# Designing a minibinder against ribosomal protein uL5

The target is large ribosomal subunit protein uL5 from Sulfolobus acidocaldarius: MSMQEAKKENVMRRVVLDKVTVNIGVGESGERLQKAYQLVQELTGVKPVYTKGRKSIREFGVRKGAPIGVKATLRRQAAVEFLKKVLPAVNFRLKQSSFDNYGNVSFGIAEHVLIPGTRYDPEIGIFGMDVAITLVRPGYRTMKRKRKKASIPRRHRVTKEEAINFMKENFNVTILEG

The starting design is a minibinder of 72 residues: PLSREELRQLAQKHKELYESMRAQYLKFKRQLEEYPPEEAERRGSRLWYDLFLEYYNSWKSQYESVMEMLRQ

Here is the predicted structure of the unmutated complex.
């Protein structure tokens, strides 16, 4: 059997979900940041990490390197389940501008209470979040190895049209002009 | 904490979302009734019906929770 069987070629050409990244920028340390951390952990099912500021914000007493946000990265089934949970909050509608030409798709959820299963709690307040989706073709990681510093060839990039079709077919997304 | 106007706006957002999900799950219910089983399975009609119905119920519950806060 040849290593060039159709199954292998189909896998190399098929667009797949690489990861989903969730980010909440709180802008301060303290109890509100801890609530954001708990929210992301509850929504994603994974342990998030704190993100740190790159600049001092003297008016708020924030020093460079203080935690001011929360990030989680989801892969495989956890990424799929998270997207299914949060796409309803934008009514499965993504703008064409949410897609780039490199397989990245991004959108914002203005208020977490729009996600199914959440409830507004005055003590927690409301958080917005940014969701970033990375789509790739198999084999793209091999090109990122240290000893091979070539850029990803155009035939291996996920185009904007391909990313749009992926989201329509797999996540029931409707594309808005804008 | 949200003002009463902000709570009313949140309730309206939840209502719009669950009404949209109602339209969606009814669409897929019709697919399950009208398409041959092989076509319905290929389209994922059962999966999307179940999912949109679940989200309809969840947002309707969230809407009702916010409306209760408005009644105090």
């Amino acid at each position: 059997m040849s290593m060039q069987e159709a199954k292998k070629e189909n896998v190399m050409r098929r667009v797949v979900l690489d990861k989903v990244t969730v980010n909440i920028g709180v802008g301060e340390s303290g109890e509100r940041l801890q609530k954001a951390y708990q929210l992301v952990q509850e929504l994603t099912g994974v342990k998030p990490v704190y993100t740190k500021g790159r600049k001092s914000i003297r008016e708020f007493g924030v020093r460079k390197g203080a935690p001011i946000g929360v990030k989680a990265t989801l892969r495989r089934q956890a990424a799929v389940e998270f997207l299914k949970k949060v796409l309803p909050a934008v009514n499965f509608r993504l703008k064409q501008s949410s897609f780039d030409n490199y397989g990245n798709v991004s959108f914002g959820i203005a208020e977490h209470v729009l996600i199914p299963g959440t409830r507004y709690d005055p003590e927690i307040g409301i958080f917005g979040m940014d969701v970033a989706i990375t789509l790739v073709r198999p084999g793209y990681r091999t090109m990122k190895r240290k000893r091979k510093k070539a850029s990803i060839p155009r035939r291996h990039r996920v185009t904007k049209e391909e990313a749009i079709n992926f989201m329509k077919e797999n996540f029931n997304v409707t594309i808005l002009e804008g | 904490p949200l003002s009463r106007e902000e709570l009313r706006q949140l309730a309206q957002k939840h209502k719009e979302l669950y009404e949209s999900m109602r339209a969606q799950y009814l669409k897929f219910k019709r697919q399950l009734e009208e398409y041959p089983p092989e076509e319905a399975e290929r389209r994922g009609s059962r999966l999307w019906y179940d999912l949109f119905l679940e989200y309809y119920n969840s947002w309707k519950s969230q809407y009702e929770s916010v409306m209760e806060m408005l009644r105090q």

The site centres on the target's stretch from E111 to Y120. It offers hydrophobic side chains (V113, L114, P116 and Y120), charged ones (E111 and R119) and backbone groups available for hydrogen bonds. Beside it lies a patch formed by the target's K84, P88, N91, F92, F171 and N172. The binder meets these surfaces with its opening loop and its first and third helices. All the structures and changes in binding described here come from computation, not from experiment.

1. Is the starting binder improved by the swaps P1W and S58D? It appears not; predicted binding worsens. The binder's P1, at the tip of the opening loop, only grazes the target's Y120 and P122. Its S58, in helix 3, rests on the target's P116 and hydrogen bonds to the backbone of G117. The variant cannot be placed reliably on the target, so its contacts are unknown. A negative charge may sit poorly against proline and backbone carbonyls, but the bulky tryptophan could also be responsible. The starting design remains the best design so far.

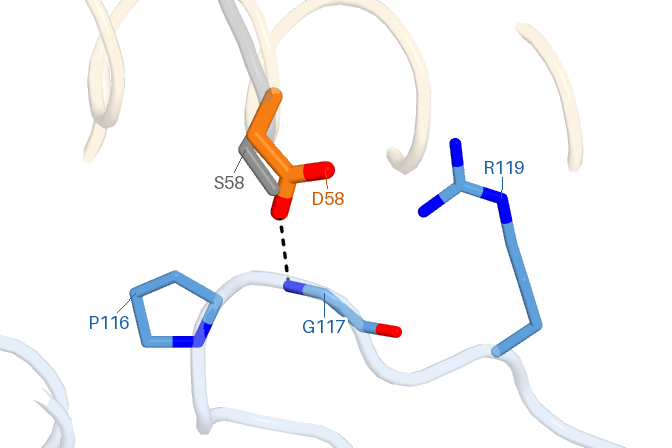
The binder's S58D swap is shown near target P116, G117 and R119, with the old side chain gray, the new one orange and the target's residues blue. Throughout, dashed lines are the polar contacts of just the one model drawn; the text goes by what most predictions agree on, which may be fewer bonds.

2. Does the S65D variant bind the target more tightly than the best design so far? Yes, it is predicted to bind more tightly. In helix 3, the binder's S65 makes a hydrogen bond to the target's R119, and aspartate turns that contact into a salt bridge. As the only swap, it earns the credit, probably because a carboxylate engages the positively charged arginine more fully than a small hydroxyl can. S65D is carried forward.

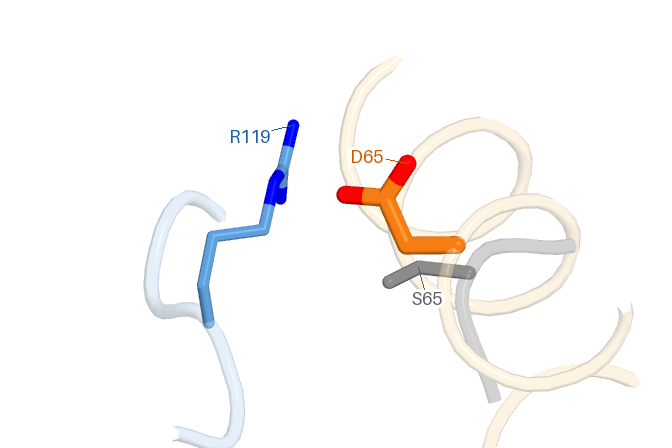
The binder's S65D swap is shown beside target R119.

3. After Y55R, Q62M and D65E, how well does the binder bind? Far less well than before, by prediction. All three swaps lie in helix 3. The binder's Y55 lies against the target's P88, F92 and P116 and hydrogen bonds to the backbone of K84. Its Q62 bonds to the backbone of the target's V113, G117 and T118, while its D65 pairs with the target's R119. No trustworthy complex emerges for the variant. Arginine brings charge to a hydrophobic patch and methionine lacks glutamine's amide, so either could do harm, whereas glutamate at least keeps the charge. None of the swaps is kept.

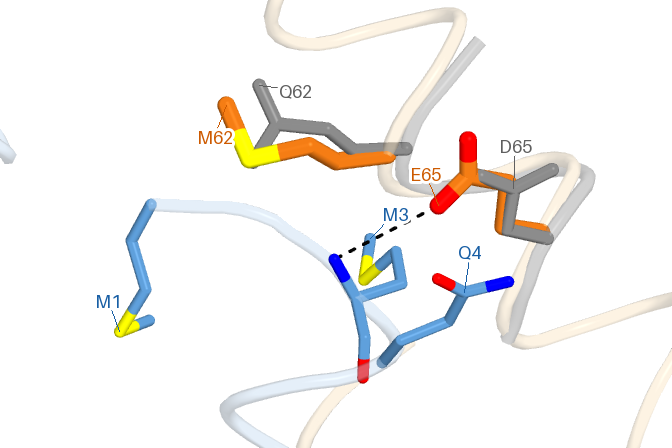
The Q62M and D65E swaps are shown with the old binder laid onto the new pose, along with target M1, M3 and Q4.

4. Is the binder improved by L10I, S20Q and S58M? It appears not; modelled binding weakens. In helix 1, the binder's L10 touches the target's V113 and Y120, but isoleucine reaches only V113. The other swaps add contacts: Q20 hydrogen bonds to the target's N91, which serine only brushes in the best design so far, and M58 covers the target's G117 as well as P116. Elsewhere, the binder's S61 and D65 lose their bonds to the target's R119, and its W48 leaves the target's F92. These losses may outweigh the local gains. The variant is set aside.

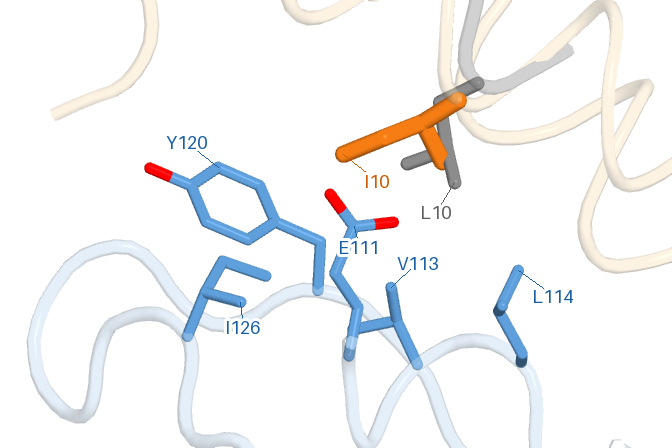
The binder's L10I swap is shown among target E111, V113, L114, Y120 and I126.

5. Does the variant with S61W and M69Y bind more tightly than the best design so far? No, computed binding is essentially unchanged. In helix 3, W61 leans on the target's R119 where serine made a hydrogen bond. Y69 gives up methionine's contact with the target's Y120 and scarcely reaches P122. Farther away, the binder gains contacts with the target's M3 and the backbone of I115, and loses some with L114 and F92. The trades seem to cancel, and neither swap is kept.

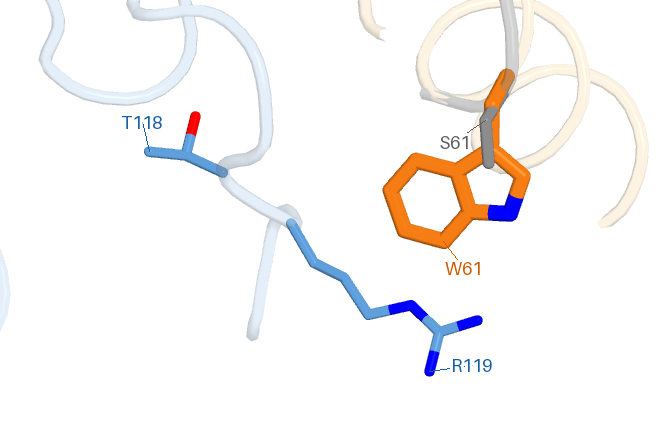
The binder's S61W swap is shown beside target T118 and R119.

6. After S58Y, how well does the binder bind? It is expected to bind much less well than before. The binder's small S58 sits against the target's P116, and with tyrosine there the binder has no dependable placement. A likely reading is that a large, rigid ring cannot fit so close to the target's loop, although flexible methionine finds room in variant 4. The best design so far keeps its serine.

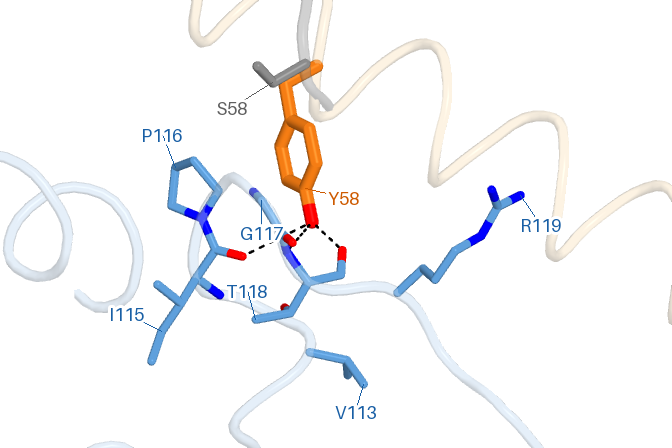
The binder's S58Y swap is shown with target V113 and I115 through R119.

7. Is the binder improved by Q62V? It appears not; predicted binding worsens sharply. The binder's Q62 reaches from helix 3 to the backbone of the target's V113, G117 and T118, and also bonds to the side chain of T118. Its amide can both donate and accept hydrogen bonds, while the short valine side chain can do neither. The variant's position on the target is uncertain, but loss of this network would explain the result and would also fit variant 3, which has methionine here. Q62 stays.

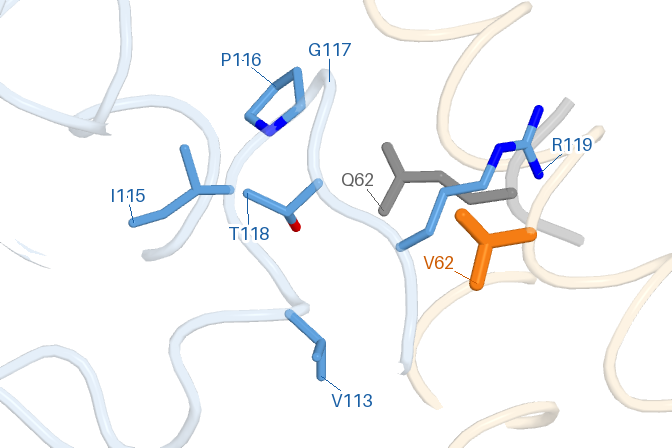
The binder's Q62V swap is shown with target V113 and I115 through R119.

8. Does the K13Y variant bind more tightly than the best design so far? No; binding is predicted to be far weaker. In helix 1, the binder's K13 forms a salt bridge with the target's E111 and lies against L114. Lysine suits this spot because it carries a positive charge on a flexible hydrocarbon stem. The variant yields no reliable complex, so the cause has to be inferred: the missing charge, the bulk of the ring, or both. K13 stays.

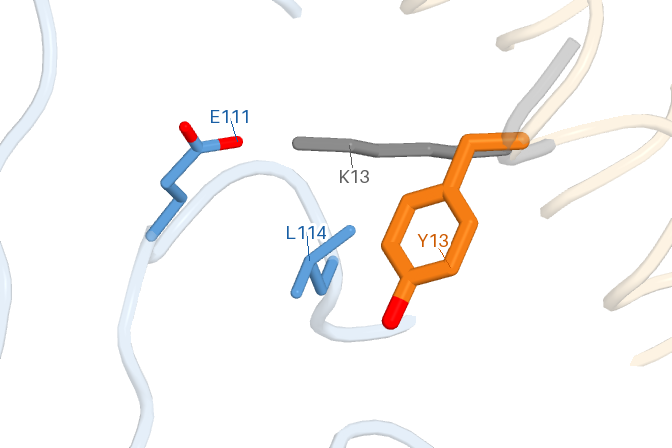
The binder's K13Y swap is shown beside target E111 and L114.

9. After H14Y, Q24T and S58L, how well does the binder bind? Far better than before, by prediction. In helix 1, Y14 keeps histidine's hydrogen bond to the backbone of the target's V113 and also presses against that residue. T24 makes no lasting contact, where glutamine only skimmed the target's N172. In helix 3, L58 extends serine's contact with the target's P116 to G117. The binder's Q62 also gains a bond to the backbone of the target's I115, though some packing on the target's L114 and F92 is lost. A closer fit along the central stretch plausibly explains the gain, but this variant isolates no single swap. All three are carried forward.

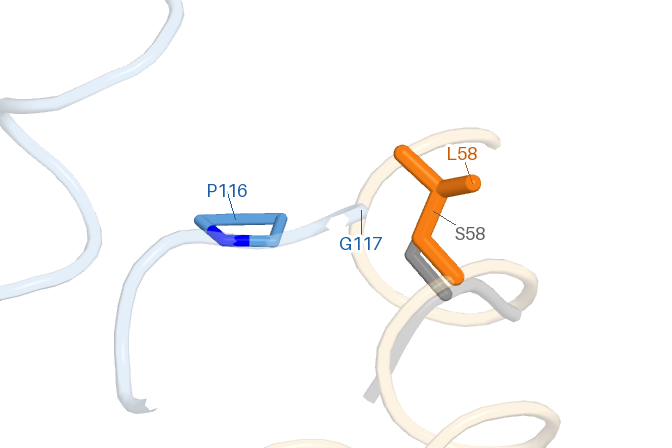
The binder's S58L swap is shown beside target P116 and G117.

10. Is the binder improved by L47W and W59V? It appears not; computed binding worsens. Both swaps are in helix 3. W47 settles on the target's K84, which leucine hardly reaches. V59 still touches the target's P116 but lacks tryptophan's contact with P88 and its hydrogen bond to the backbone of L114. Although helix 1 gains some packing, the binder's Y55 lets go of the target's K84 and F92, and its Q62 loses the bond to the target's I115. Valine may be too short here, and its branching near the backbone suits helices poorly, but W47 could share the blame. Neither swap is kept.

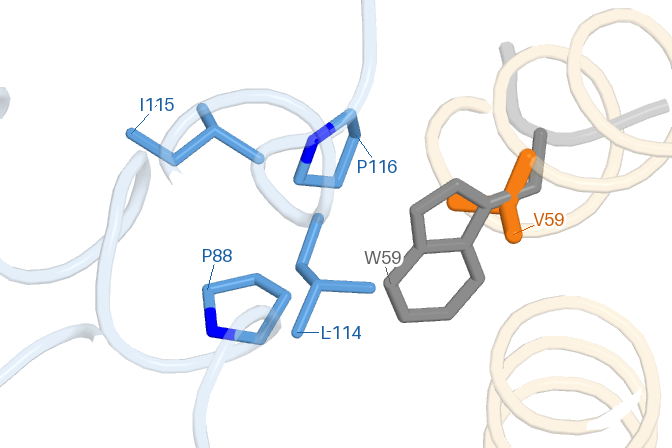
The binder's W59V swap is shown among target P88, L114, I115 and P116.

11. Does the variant with L17Y and L47E bind more tightly than the best design so far? No; modelled binding is weaker. In helix 1, the binder's L17 only brushes the target's L114, whereas Y17 lies against both L114 and A89 and bonds to the backbone of A89. E47 forms no steady contact, even though leucine there grazes the target's positively charged K84. Meanwhile the binder's Y55 leaves the target's F92, and its Q62 loses bonds to the target's I115 backbone and T118 side chain. The new contacts may come at the expense of more useful ones. Both swaps are dropped.

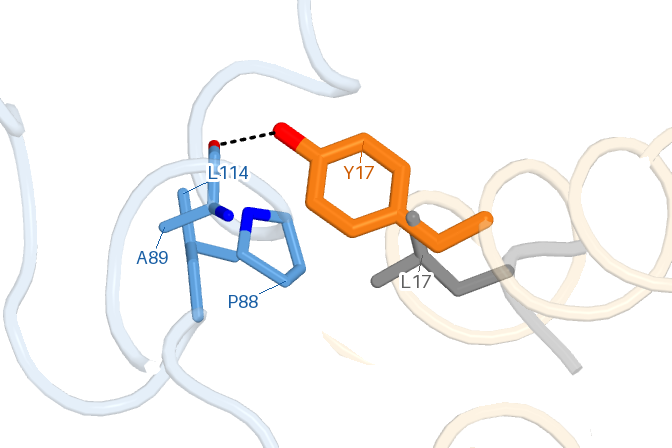
The binder's L17Y swap is shown with target P88, A89 and L114.

12. After F52Y and W59L, how well does the binder bind? It is expected to bind better than before. In helix 3, Y52 keeps phenylalanine's contact with the target's F92 and adds a hydrogen bond to N172. L59 stays on the target's P116 but gives up P88 and the bond to the backbone of L114, as valine does. Helix 1 gains packing on the target's L114 and N91, while the binder's Q62 loses its bond to the side chain of the target's T118. Unlike in variant 10, the binder's Y55 holds its contacts. The benefit may come from the new hydroxyl, from leucine's fit in the helix, or from both. Both swaps are carried forward.

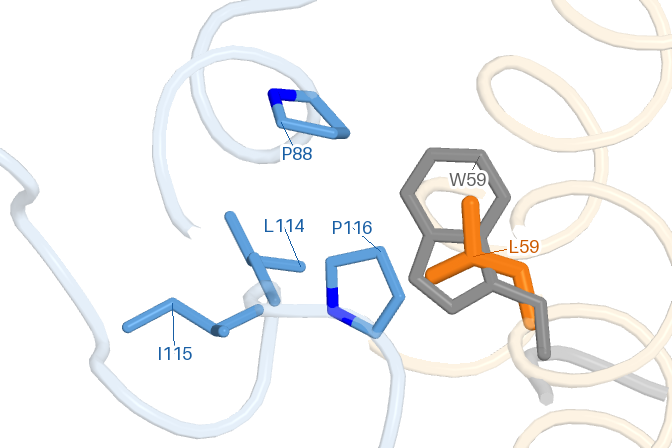
The binder's W59L swap is shown among target P88, L114, I115 and P116.

13. Is the binder improved by P1Q, W48Y and D65E? It appears not; predicted binding hardly changes. In the opening loop, Q1 rests on the target's P122, which proline only grazes. In helix 3, Y48 trades tryptophan's packing on the target's F171 and N172 for glancing contact with E169, N170 and N172. E65 preserves the salt bridge to the target's R119, and the binder's L51 slips off the target's K84. These changes may be individually minor or may offset one another. None is kept.

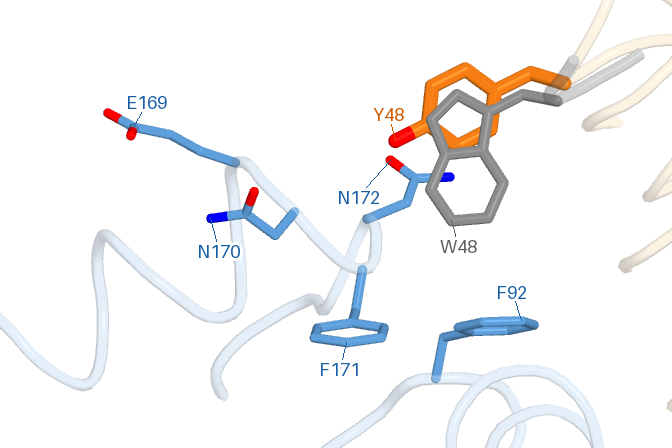
The binder's W48Y swap is shown with target F92 and E169 through N172.

14. Does the variant with Y55F, L58S and M69K bind more tightly than the best design so far? No, modelled binding is essentially unchanged. Along helix 3, F55 loses the hydrogen bond to the backbone of the target's K84 but still covers P88, F92 and P116, suggesting that the ring matters more than the hydroxyl. S58 keeps the target's P116 and loses G117, and K69 retains little of methionine's contact with the target's Y120. The tolerated return to serine hints that L58 is not the sole source of the gain in variant 9. The best design so far stands.

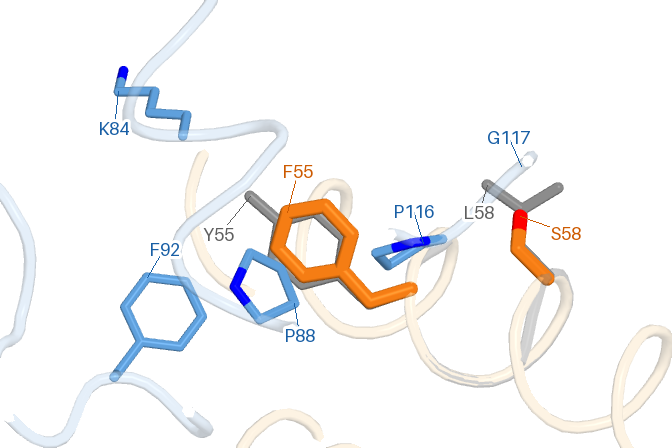
The binder's Y55F and L58S swaps are shown with target K84, P88, F92, P116 and G117.

15. After Y52L and S61Y, how well does the binder bind? Less well than before, according to the prediction. In helix 3, L52 still touches the target's F92 but cannot hydrogen bond to N172. Y61 loses serine's bond to the target's R119 and finds no stable partner. The binder's M21 also leaves the target's P88 and its Y55 shifts from the target's F92 toward K84, while its Q62 regains a bond to the target's T118. Since variant 5 tolerates a large ring at position 61, suspicion leans toward Y52L, though the two effects are not separated. Neither swap is kept.

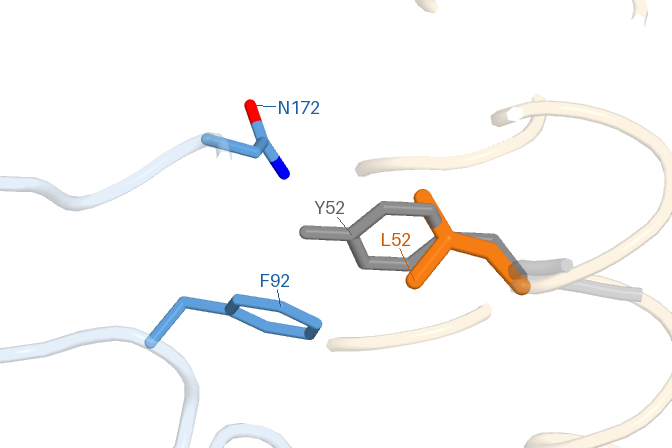
The binder's Y52L swap is shown beside target F92 and N172.

16. Is the binder improved by D65Y? It appears not; computed binding stays about the same. The binder's D65 forms a salt bridge with the target's R119, and tyrosine lies against that arginine instead. Aromatic rings can associate favorably with arginine's flat, charged end, so one interaction may replace the other. Read alongside variant 2, this suggests that position 65 benefits from engaging R119 well, with or without a negative charge. D65 stays.

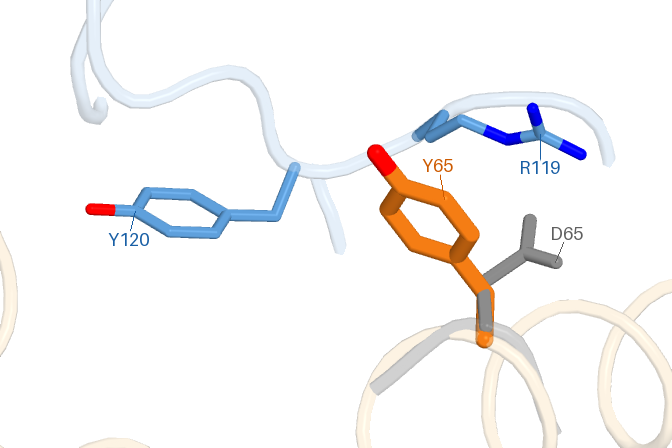
The binder's D65Y swap is shown beside target R119 and Y120.

The best design overall is variant 12, which carries H14Y, Q24T, F52Y, S58L, W59L and S65D. It is predicted to bind far better than the starting design, and its interface is modelled with confidence.

Its sequence is: PLSREELRQLAQKYKELYESMRATYLKFKRQLEEYPPEEAERRGSRLWYDLYLEYYNLLKSQYEDVMEMLRQ

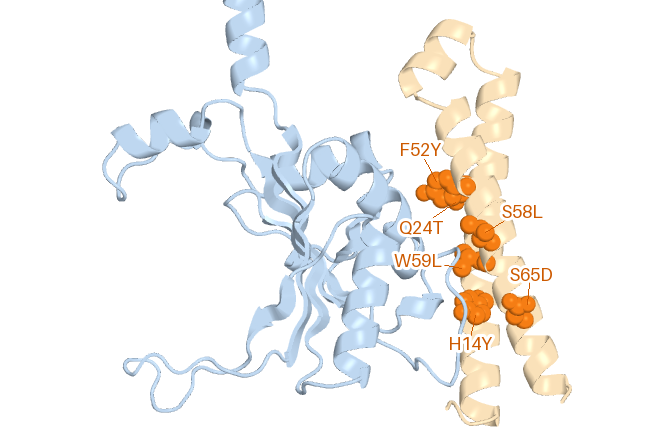
The whole final complex is shown with the target pale blue, the binder pale orange and the side chains that differ from the start as orange spheres.

Against this target, the predictions favor a binder that matches the polar groups of the central stretch. The clearest needs are glutamine at binder position 62, bonding to the target's backbone from V113 to T118, and lysine at 13, pairing with the target's E111. Position 65 does well when it engages the target's R119: aspartate improves on serine, and glutamate or tyrosine appears to serve about equally.

Around these anchors, the predictions favor close hydrophobic packing. The best design has an aromatic ring at 55 over the target's P88, F92 and P116, and leucines at 58 and 59 against P116, although serine also seems acceptable at 58. Its tyrosines at 14 and 52 each combine packing with a hydrogen bond, the first at the target's V113 and the second at F92 and N172. These preferences come from grouped swaps and are less certain.

The predictions argue most firmly against tyrosine at binder positions 13 or 58 and against a nonpolar side chain at 62. They also discourage adding a local contact at the cost of those already made by the binder's Y55 and Q62, or of its hold on the target's R119.